# Mutating an antibody Fv against an N-acetyltransferase domain-containing protein

Target, an N-acetyltransferase domain-containing protein: MKTYEFKHNIPTLEEYKYLCDSVGWSNYMNFEVAETSLKNSIHCITVKDNEQIIGMGRIVGDGSIYFYIQDIVVHPEYQKHGIGKEIMHRLVAYLHENAPDKAFVGLFASQDKESFYEKFDFKDYSPNMTGMFTVISK

Starting Fv, numbered sequentially along each chain: VH: EVQLQESGPSLVKPSQTLSLTCSVTGDLSYIGLWNWIRKFPGNKLEYMGYITRRGITKYNPSLESRISITRDTSKNQYYLQLNSVTTEDTATYFCARFDFEDNNLYWGQGTTLTVSS VL: QAVVTQESALTTSPGETVTLTCRSSTGAVADNYDVNWVQEKPDHLFTGLIGGTSKRVPGVPARFSGSLIGDKAALTITGAQTEDEAIYFCALETDTLTVFGGGTKLTVL

A model of the two together, with the target as the first chain:
Amino acid sequence: MKTYEFKHNIPTLEEYKYLCDSVGWSNYMNFEVAETSLKNSIHCITVKDNEQIIGMGRIVGDGSIYFYIQDIVVHPEYQKHGIGKEIMHRLVAYLHENAPDKAFVGLFASQDKESFYEKFDFKDYSPNMTGMFTVISK
Amino acid sequence: EVQLQESGPSLVKPSQTLSLTCSVTGDLSYIGLWNWIRKFPGNKLEYMGYITRRGITKYNPSLESRISITRDTSKNQYYLQLNSVTTEDTATYFCARFDFEDNNLYWGQGTTLTVSS
Amino acid sequence: QAVVTQESALTTSPGETVTLTCRSSTGAVADNYDVNWVQEKPDHLFTGLIGGTSKRVPGVPARFSGSLIGDKAALTITGAQTEDEAIYFCALETDTLTVFGGGTKLTVL
Repeated sequence: MKTYEFKHNIPTLEEYKYLCDSVGWSNYMNFEVAETSLKNSIHCITVKDNEQIIGMGRIVGDGSIYFYIQDIVVHPEYQKHGIGKEIMHRLVAYLHENAPDKAFVGLFASQDKESFYEKFDFKDYSPNMTGMFTVISK
Repeated sequence: EVQLQESGPSLVKPSQTLSLTCSVTGDLSYIGLWNWIRKFPGNKLEYMGYITRRGITKYNPSLESRISITRDTSKNQYYLQLNSVTTEDTATYFCARFDFEDNNLYWGQGTTLTVSS
Repeated sequence: QAVVTQESALTTSPGETVTLTCRSSTGAVADNYDVNWVQEKPDHLFTGLIGGTSKRVPGVPARFSGSLIGDKAALTITGAQTEDEAIYFCALETDTLTVFGGGTKLTVL
């Protein structure tokens, strides 16, 4: 029976770059500040096959009122093996155990992944509320 | 030690609405899916749909025009309605809870419902 | 809509190893689905055996294992016992809904 190692820790910068590159995120990420960003995570799950990182996910926020799920990534060769579901389950379990009552938890879902997050009780509020973002460019 | 128990009528006439209740005890989790599944004569299983704790539902497209899954969190009960039934809806109906920790469905005992004049 | 195919029946003997398979009409199971295996015994007693393709449900005997073989999912019973005589369903879990196979009747003689 093959099992993967799920741990509560942050990836190294090299591991984070590796995962981001594997899913085509590298052009959108500022790796100069990534180490600081990862250290500021409220909670982070890494997943390894032996010693090779194959997935991660994390929670960022103020630790009290606002929480945001980010960086749910599974290496393409390991996708569709339930790893994303297990990462998400562990993140949501952490929130239920540790977040205060009425904590707001948000995320952005890729197209066609809404049903995946709905299983974890994340609700699409469109059209009453629309998720919006911008990217700072300098 | 989560237990699921289906209840409702055992006989419904064609064109009426089938209504079943799933009573859940021992379930303290905040995460899960509460599912309805039916088994036809001849051992075919059909997944009907689910509801989440917050009331988000997803239905089998073949049933979407007729099915409704709801819940009452104060009673820890989950409900199935199926409108405009025919004899083809005769089956044993199960509620089942999907547990993300175990990656498993935990099934109720099932309740047999016959659609007949 | 996917069609999930299982052997209709298999026969084995106590102590033998038997493998049940589960195939999807829409492609390789490994690439598209998380697979669950459930056992049905008389009077509609459904018991989950394997979730997440290969994770044994707590309390399930070690002789049951789940795996992928080629484009199929597999349930292997290593050292079958007479009490393993049952109907076994695979369930392909997608991002939306679950699709069940037709079930395999396992006879242990």

All structures and effects here come from computational prediction, and real binding may differ.

1. Q: True or false: compared with the starting design, mutating light aspartate 34 to glutamate changes predicted binding very little. A: False; predicted binding improves. Asp34, in CDR-L1, forms a salt bridge with target Lys85. Glu34 keeps it, and also touches target Lys80 and hydrogen-bonds to the Gly82 backbone, probably thanks to its longer reach. Light Thr53 also gains contact with that loop. This variant becomes the incumbent, the design to beat.

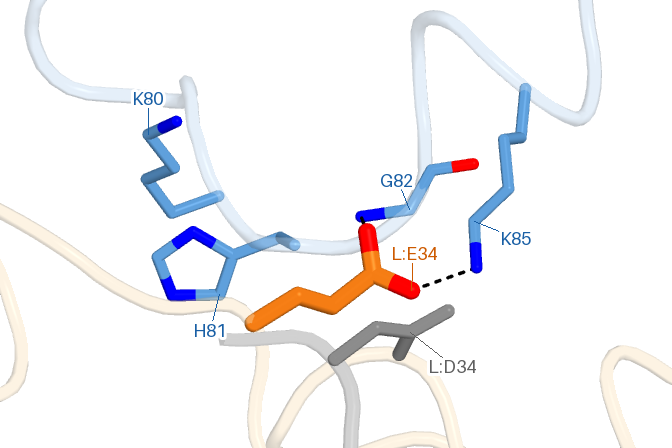
Light aspartate 34 (gray) to glutamate (orange), with target Lys80, His81, Gly82 and Lys85 (blue). Throughout, dashed lines are the polar contacts of just the one model drawn; the text counts only contacts that most of the models share.

2. Q: Is heavy isoleucine 31 to methionine, with heavy arginine 54 to glutamine, a predicted improvement or regression? A: Neither; it performs on par, and the incumbent stays. Met31 keeps isoleucine's hydrophobic contacts with target Val92 and Phe120 and adds His89 and Ala93. Gln54, like arginine, hydrogen-bonds through its backbone to target Asp121. Elsewhere, light Lys55 loses its salt bridge with target Glu86.

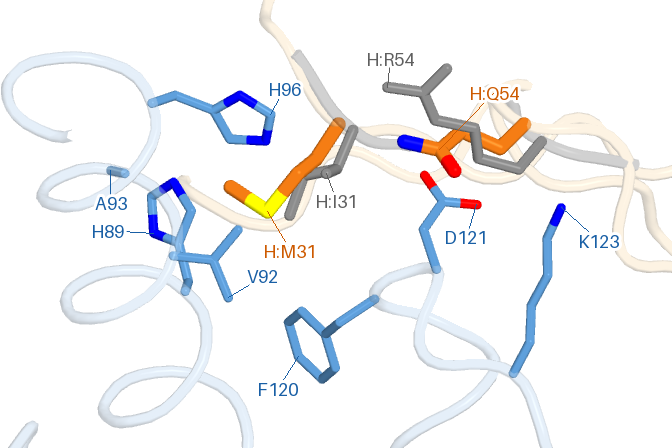
Heavy isoleucine 31 to methionine and arginine 54 to glutamine, with target His89, Val92, Ala93, Phe120 and Asp121.

3. Q: Does heavy arginine 54 to serine reduce predicted affinity? A: No, it seems steady, and the incumbent stays. Ser54 retains the backbone hydrogen bond to target Asp121 and adds one from its hydroxyl. This CDR-H2 position apparently needs neither a long side chain nor a positive charge.

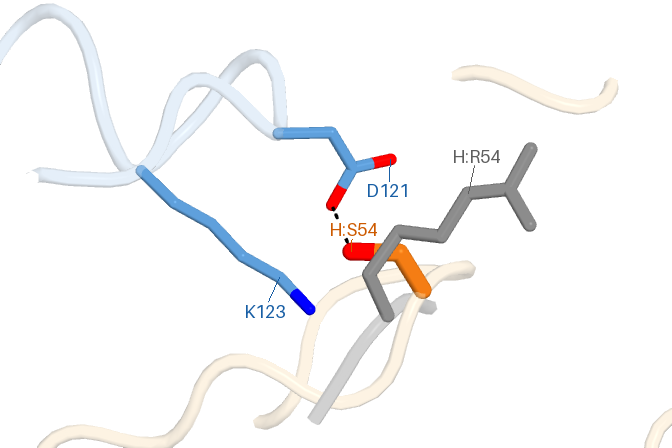
Heavy arginine 54 to serine, with target Asp121 and Lys123.

4. Q: True or false: light aspartate 31 to threonine, with light lysine 55 to asparagine, changes predicted binding very little. A: False; predicted binding improves. Position 31 only grazes target Lys80 either way. In CDR-L2, Asn55 trades lysine's salt bridge with target Glu86 for a hydrogen bond to the His81 backbone. A short amide may suit this loop better, although neither mutation is tested alone. Both join the incumbent.

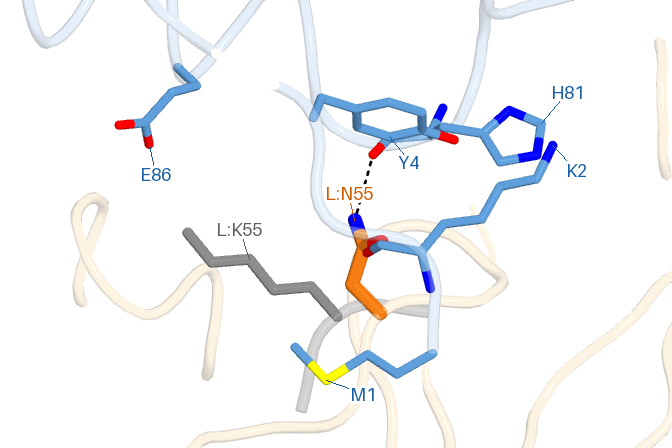
Light lysine 55 to asparagine, with target Met1, Lys2, Tyr4, His81 and Glu86.

5. Q: Are heavy tyrosine 30 to proline, heavy arginine 53 to tyrosine, heavy arginine 54 to lysine and light threonine 96 to serine together a predicted improvement or regression? A: An improvement, and all four carry forward. Pro30 rests against target His96 as tyrosine did, and Lys54 keeps the backbone bond to target Asp121. Heavy 53 and light 96 remain at the fringe of target Asp121 and Ser115, respectively. Proline might stiffen CDR-H1, but these contacts do not explain the gain or single out a mutation.

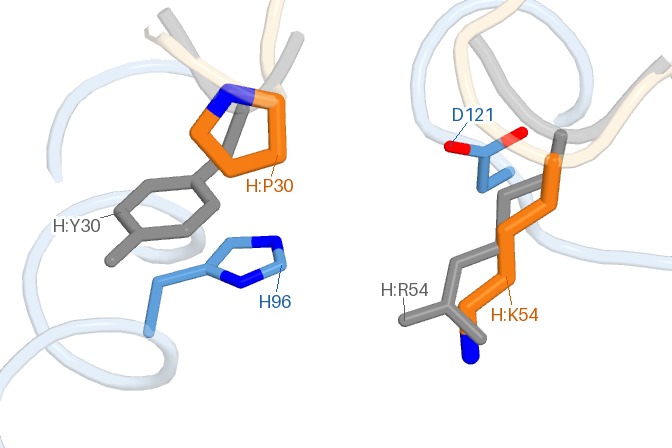
Heavy arginine 54 to lysine and tyrosine 30 to proline, with target His96 and Asp121.

6. Q: Does heavy threonine 52 to aspartate, with light aspartate 95 to proline, reduce predicted affinity? A: Yes, it seems to fall sharply, and the complex cannot be modelled reliably. In the incumbent, which stays, Thr52 touches target Lys119 and hydrogen-bonds to Asp121, which could repel an incoming aspartate. Light Asp95 forms a salt bridge with target Lys113 and a backbone hydrogen bond to Lys119; proline has neither a charge nor a backbone NH. Either mutation could be responsible.

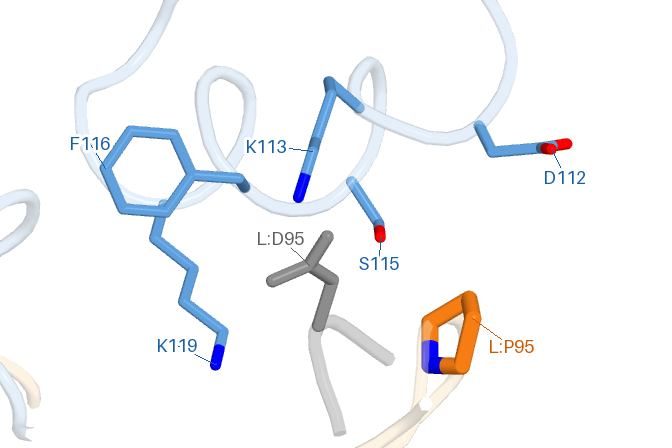
Light aspartate 95 to proline, with target Asp112, Lys113, Ser115, Phe116 and Lys119.

7. Q: True or false: heavy isoleucine 56 to asparagine changes predicted binding very little. A: True, so the incumbent stays. Ile56 lies against target Glu118, Asp121 and Lys123. Asn56 still touches Lys123 and hydrogen-bonds to the backbones of Glu118 and Phe122. Polar bonds plausibly make up for the lost packing.

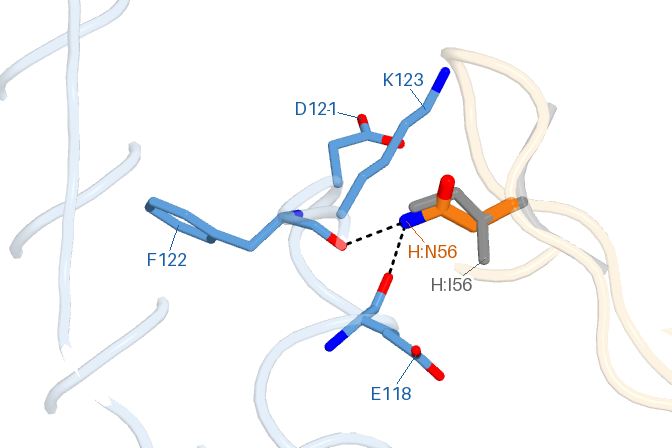
Heavy isoleucine 56 to asparagine, with target Glu118, Asp121, Phe122 and Lys123.

8. Q: Is heavy proline 30 to serine, with light threonine 53 to lysine, a predicted improvement or regression? A: A regression; the incumbent stays. Ser30 only brushes target His96, where proline sat snugly. Lys53 preserves threonine's bond to the target Lys80 backbone and its contact with His81, but brings positive charge near Lys80. Looser packing, repulsion or both may account for the decline.

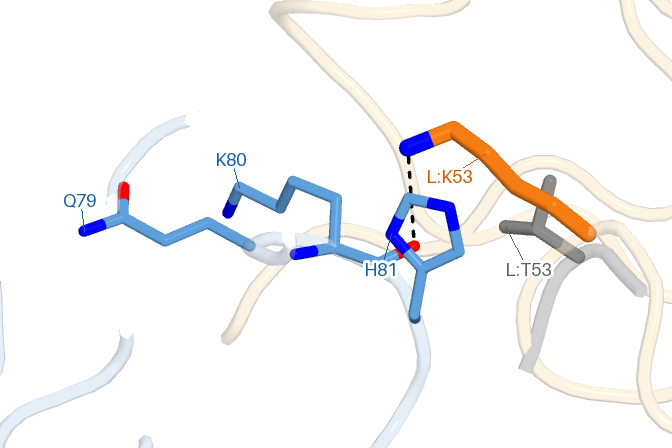
Light threonine 53 to lysine, with target Gln79, Lys80 and His81.

9. Q: Does heavy threonine 52 to tyrosine, with light serine 96 to leucine, reduce predicted affinity? A: Yes, it seems to drop steeply, and the incumbent stays. Tyr52 meets target Phe120 and Asp121 but loses threonine's hydrogen bond, while Leu96 presses closer to target Ser115. Heavy Pro30, Lys54 and Ile56 all lose contacts, and heavy Glu101 pairs with target Arg90 but nears the like-charged Glu86. The added bulk appears to shift the whole Fv. Both variants replacing Thr52 fare badly, though neither isolates it.

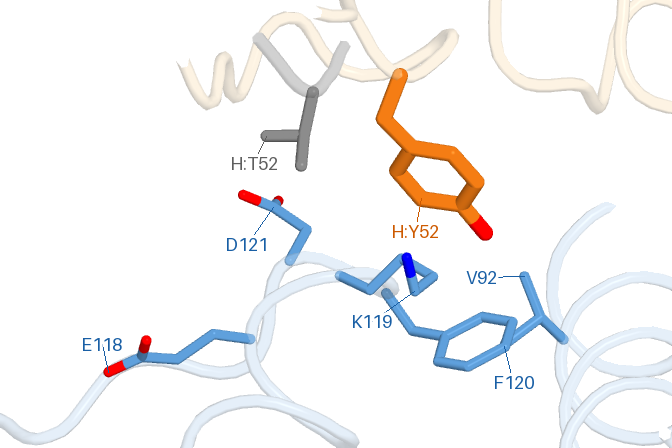
Heavy threonine 52 to tyrosine, with target Val92, Glu118, Lys119, Phe120 and Asp121.

10. Q: True or false: heavy lysine 54 to histidine, with heavy isoleucine 56 to tyrosine, changes predicted binding very little. A: False; predicted binding deteriorates, and the incumbent stays. His54 bonds to target Asp121 through its side chain, but the backbone bond disappears. Tyr56 gains a hydrogen bond to target Glu118 and loses contact with Asp121. The neighbouring rings may fit this surface poorly.

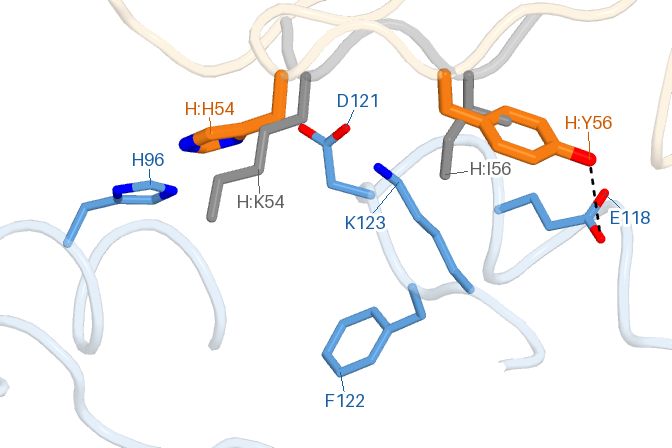
Heavy isoleucine 56 to tyrosine and lysine 54 to histidine, with target His96, Glu118, Asp121, Phe122 and Lys123.

11. Q: Is heavy isoleucine 56 to tyrosine, with light threonine 31 to methionine, a predicted improvement or regression? A: A regression, so the incumbent stays. Here Tyr56 hydrogen-bonds to target Tyr125 but gives up isoleucine's contact with Glu118. Light 31 remains marginal to target Lys80, which makes the tyrosine the likelier cause.

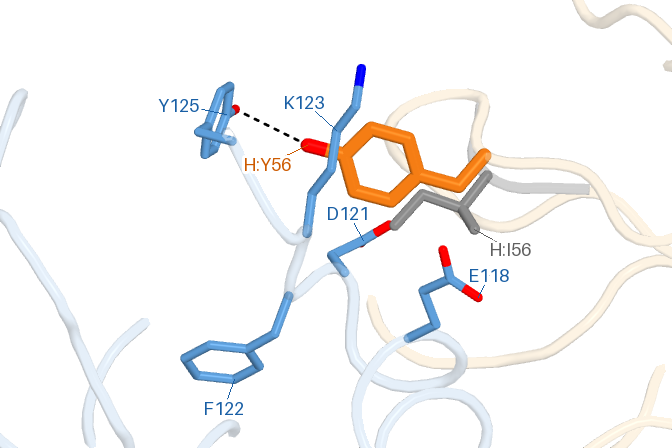
Heavy isoleucine 56 to tyrosine, with target Glu118, Asp121, Phe122, Lys123 and Tyr125.

12. Q: Does light serine 54 to glycine reduce predicted affinity? A: No, it seems unchanged, and the incumbent stays. Ser54 only skims target Met1 and His81, and glycine makes no lasting contact. The serine side chain probably contributes little.

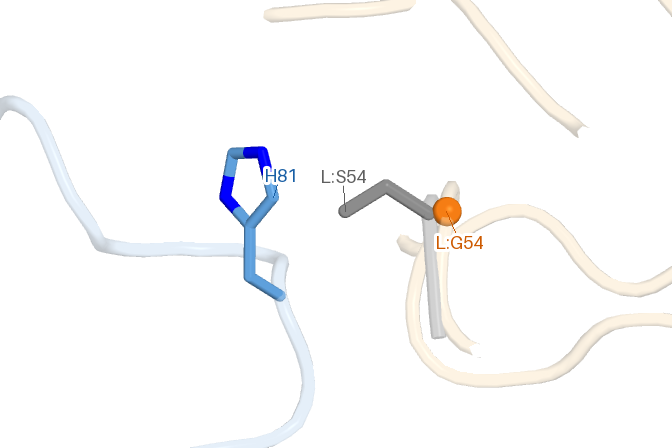
Light serine 54 to glycine, with target His81.

13. Q: True or false: heavy lysine 58 to arginine, with light threonine 94 to aspartate, changes predicted binding very little. A: True; the incumbent stays. Arg58 preserves the salt bridge with target Glu118, while lysine's hydrogen bond to Ser115 becomes simple contact. Light 94 stays peripheral to target Lys119, so its new negative charge apparently finds little use.

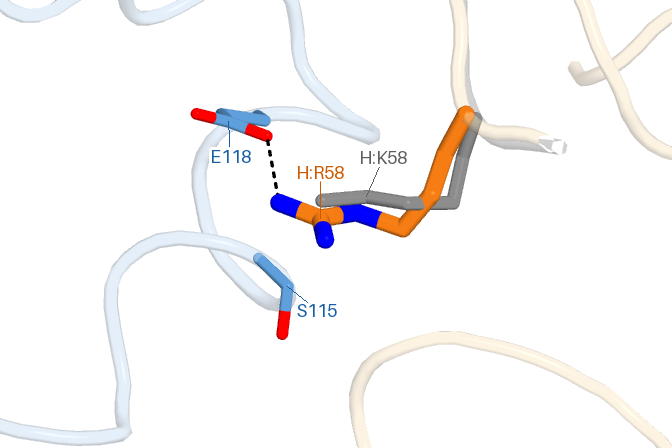
Heavy lysine 58 to arginine, with target Ser115 and Glu118.

14. Q: Is heavy glycine 32 to glutamate, with heavy isoleucine 56 to tyrosine, a predicted improvement or regression? A: A regression; the incumbent stays. Gly32 lightly touches target Lys119, but Glu32 finds no stable partner, and heavy Phe100 also loses contact with that lysine. Tyr56 again misses target Glu118. Tyr56 now accompanies a decline with three different partners, suggesting that its ring is too bulky here.

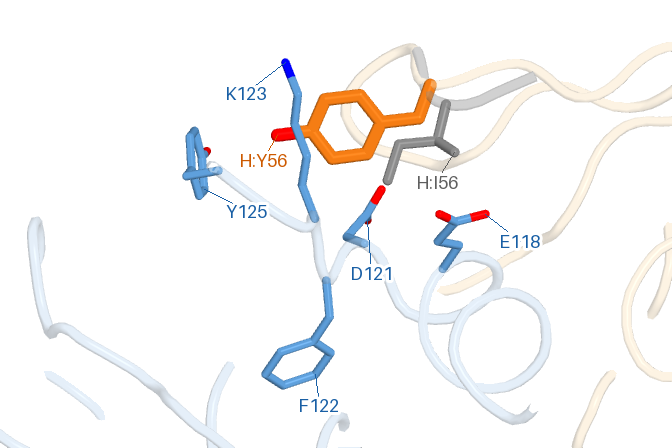
Heavy isoleucine 56 to tyrosine, with target Glu118, Asp121, Phe122, Lys123 and Tyr125.

15. Q: Does heavy glutamate 101 to tyrosine, with light arginine 56 to lysine, reduce predicted affinity? A: No, it seems level, and the incumbent stays. In CDR-H3, Tyr101 keeps glutamate's contact with target His89 and adds packing and a hydrogen bond with Arg90. Light Lys56 lies against target Met1 as arginine did. The contacts do not explain why the extra interactions bring no gain.

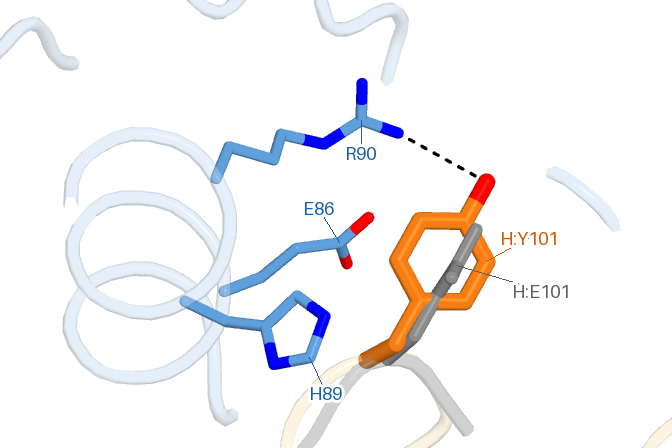
Heavy glutamate 101 to tyrosine, with target Glu86, His89 and Arg90.

The best design overall is variant 5, which also carries the mutations of variants 1 and 4. It is predicted to bind far better than the start, with a confidently modelled interface.

Final sequence: VH: EVQLQESGPSLVKPSQTLSLTCSVTGDLSPIGLWNWIRKFPGNKLEYMGYITYKGITKYNPSLESRISITRDTSKNQYYLQLNSVTTEDTATYFCARFDFEDNNLYWGQGTTLTVSS VL: QAVVTQESALTTSPGETVTLTCRSSTGAVATNYEVNWVQEKPDHLFTGLIGGTSNRVPGVPARFSGSLIGDKAALTITGAQTEDEAIYFCALETDSLTVFGGGTKLTVL

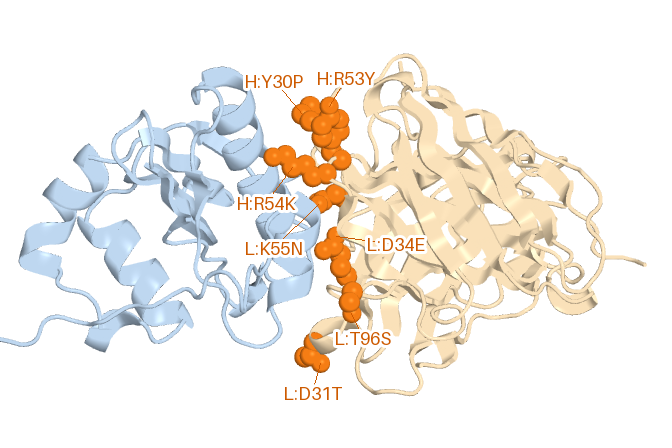
The final complex, with the target pale blue, the Fv pale orange and side chains that differ from the start as orange spheres.

Against this target, the predictions favor acidic side chains facing its lysines: light Glu34 and Glu93 at Lys85, with Glu93 also reaching Lys119, and light Asp95 at Lys113. Target Glu118 is met by lysine or arginine at heavy 58. The target loop from Lys80 to Gly82 offers backbone hydrogen bonds, taken up by light Glu34, Thr53 and Asn55.

Nonpolar side chains cover the target helices, with heavy Pro30 and Ile31 along His89 to His96, and heavy Phe100 against Lys85, His89, Lys119 and Phe120. Around target Asp121, the predictions favor a small hydroxyl at heavy 52, an intact backbone bond from heavy 54, and a compact isoleucine or asparagine at heavy 56.

They argue against tyrosine at heavy 56. On the evidence of paired mutations only, they also disfavor acid or bulk at heavy 52, proline at light 95, leucine at light 96, and serine at heavy 30 combined with lysine at light 53.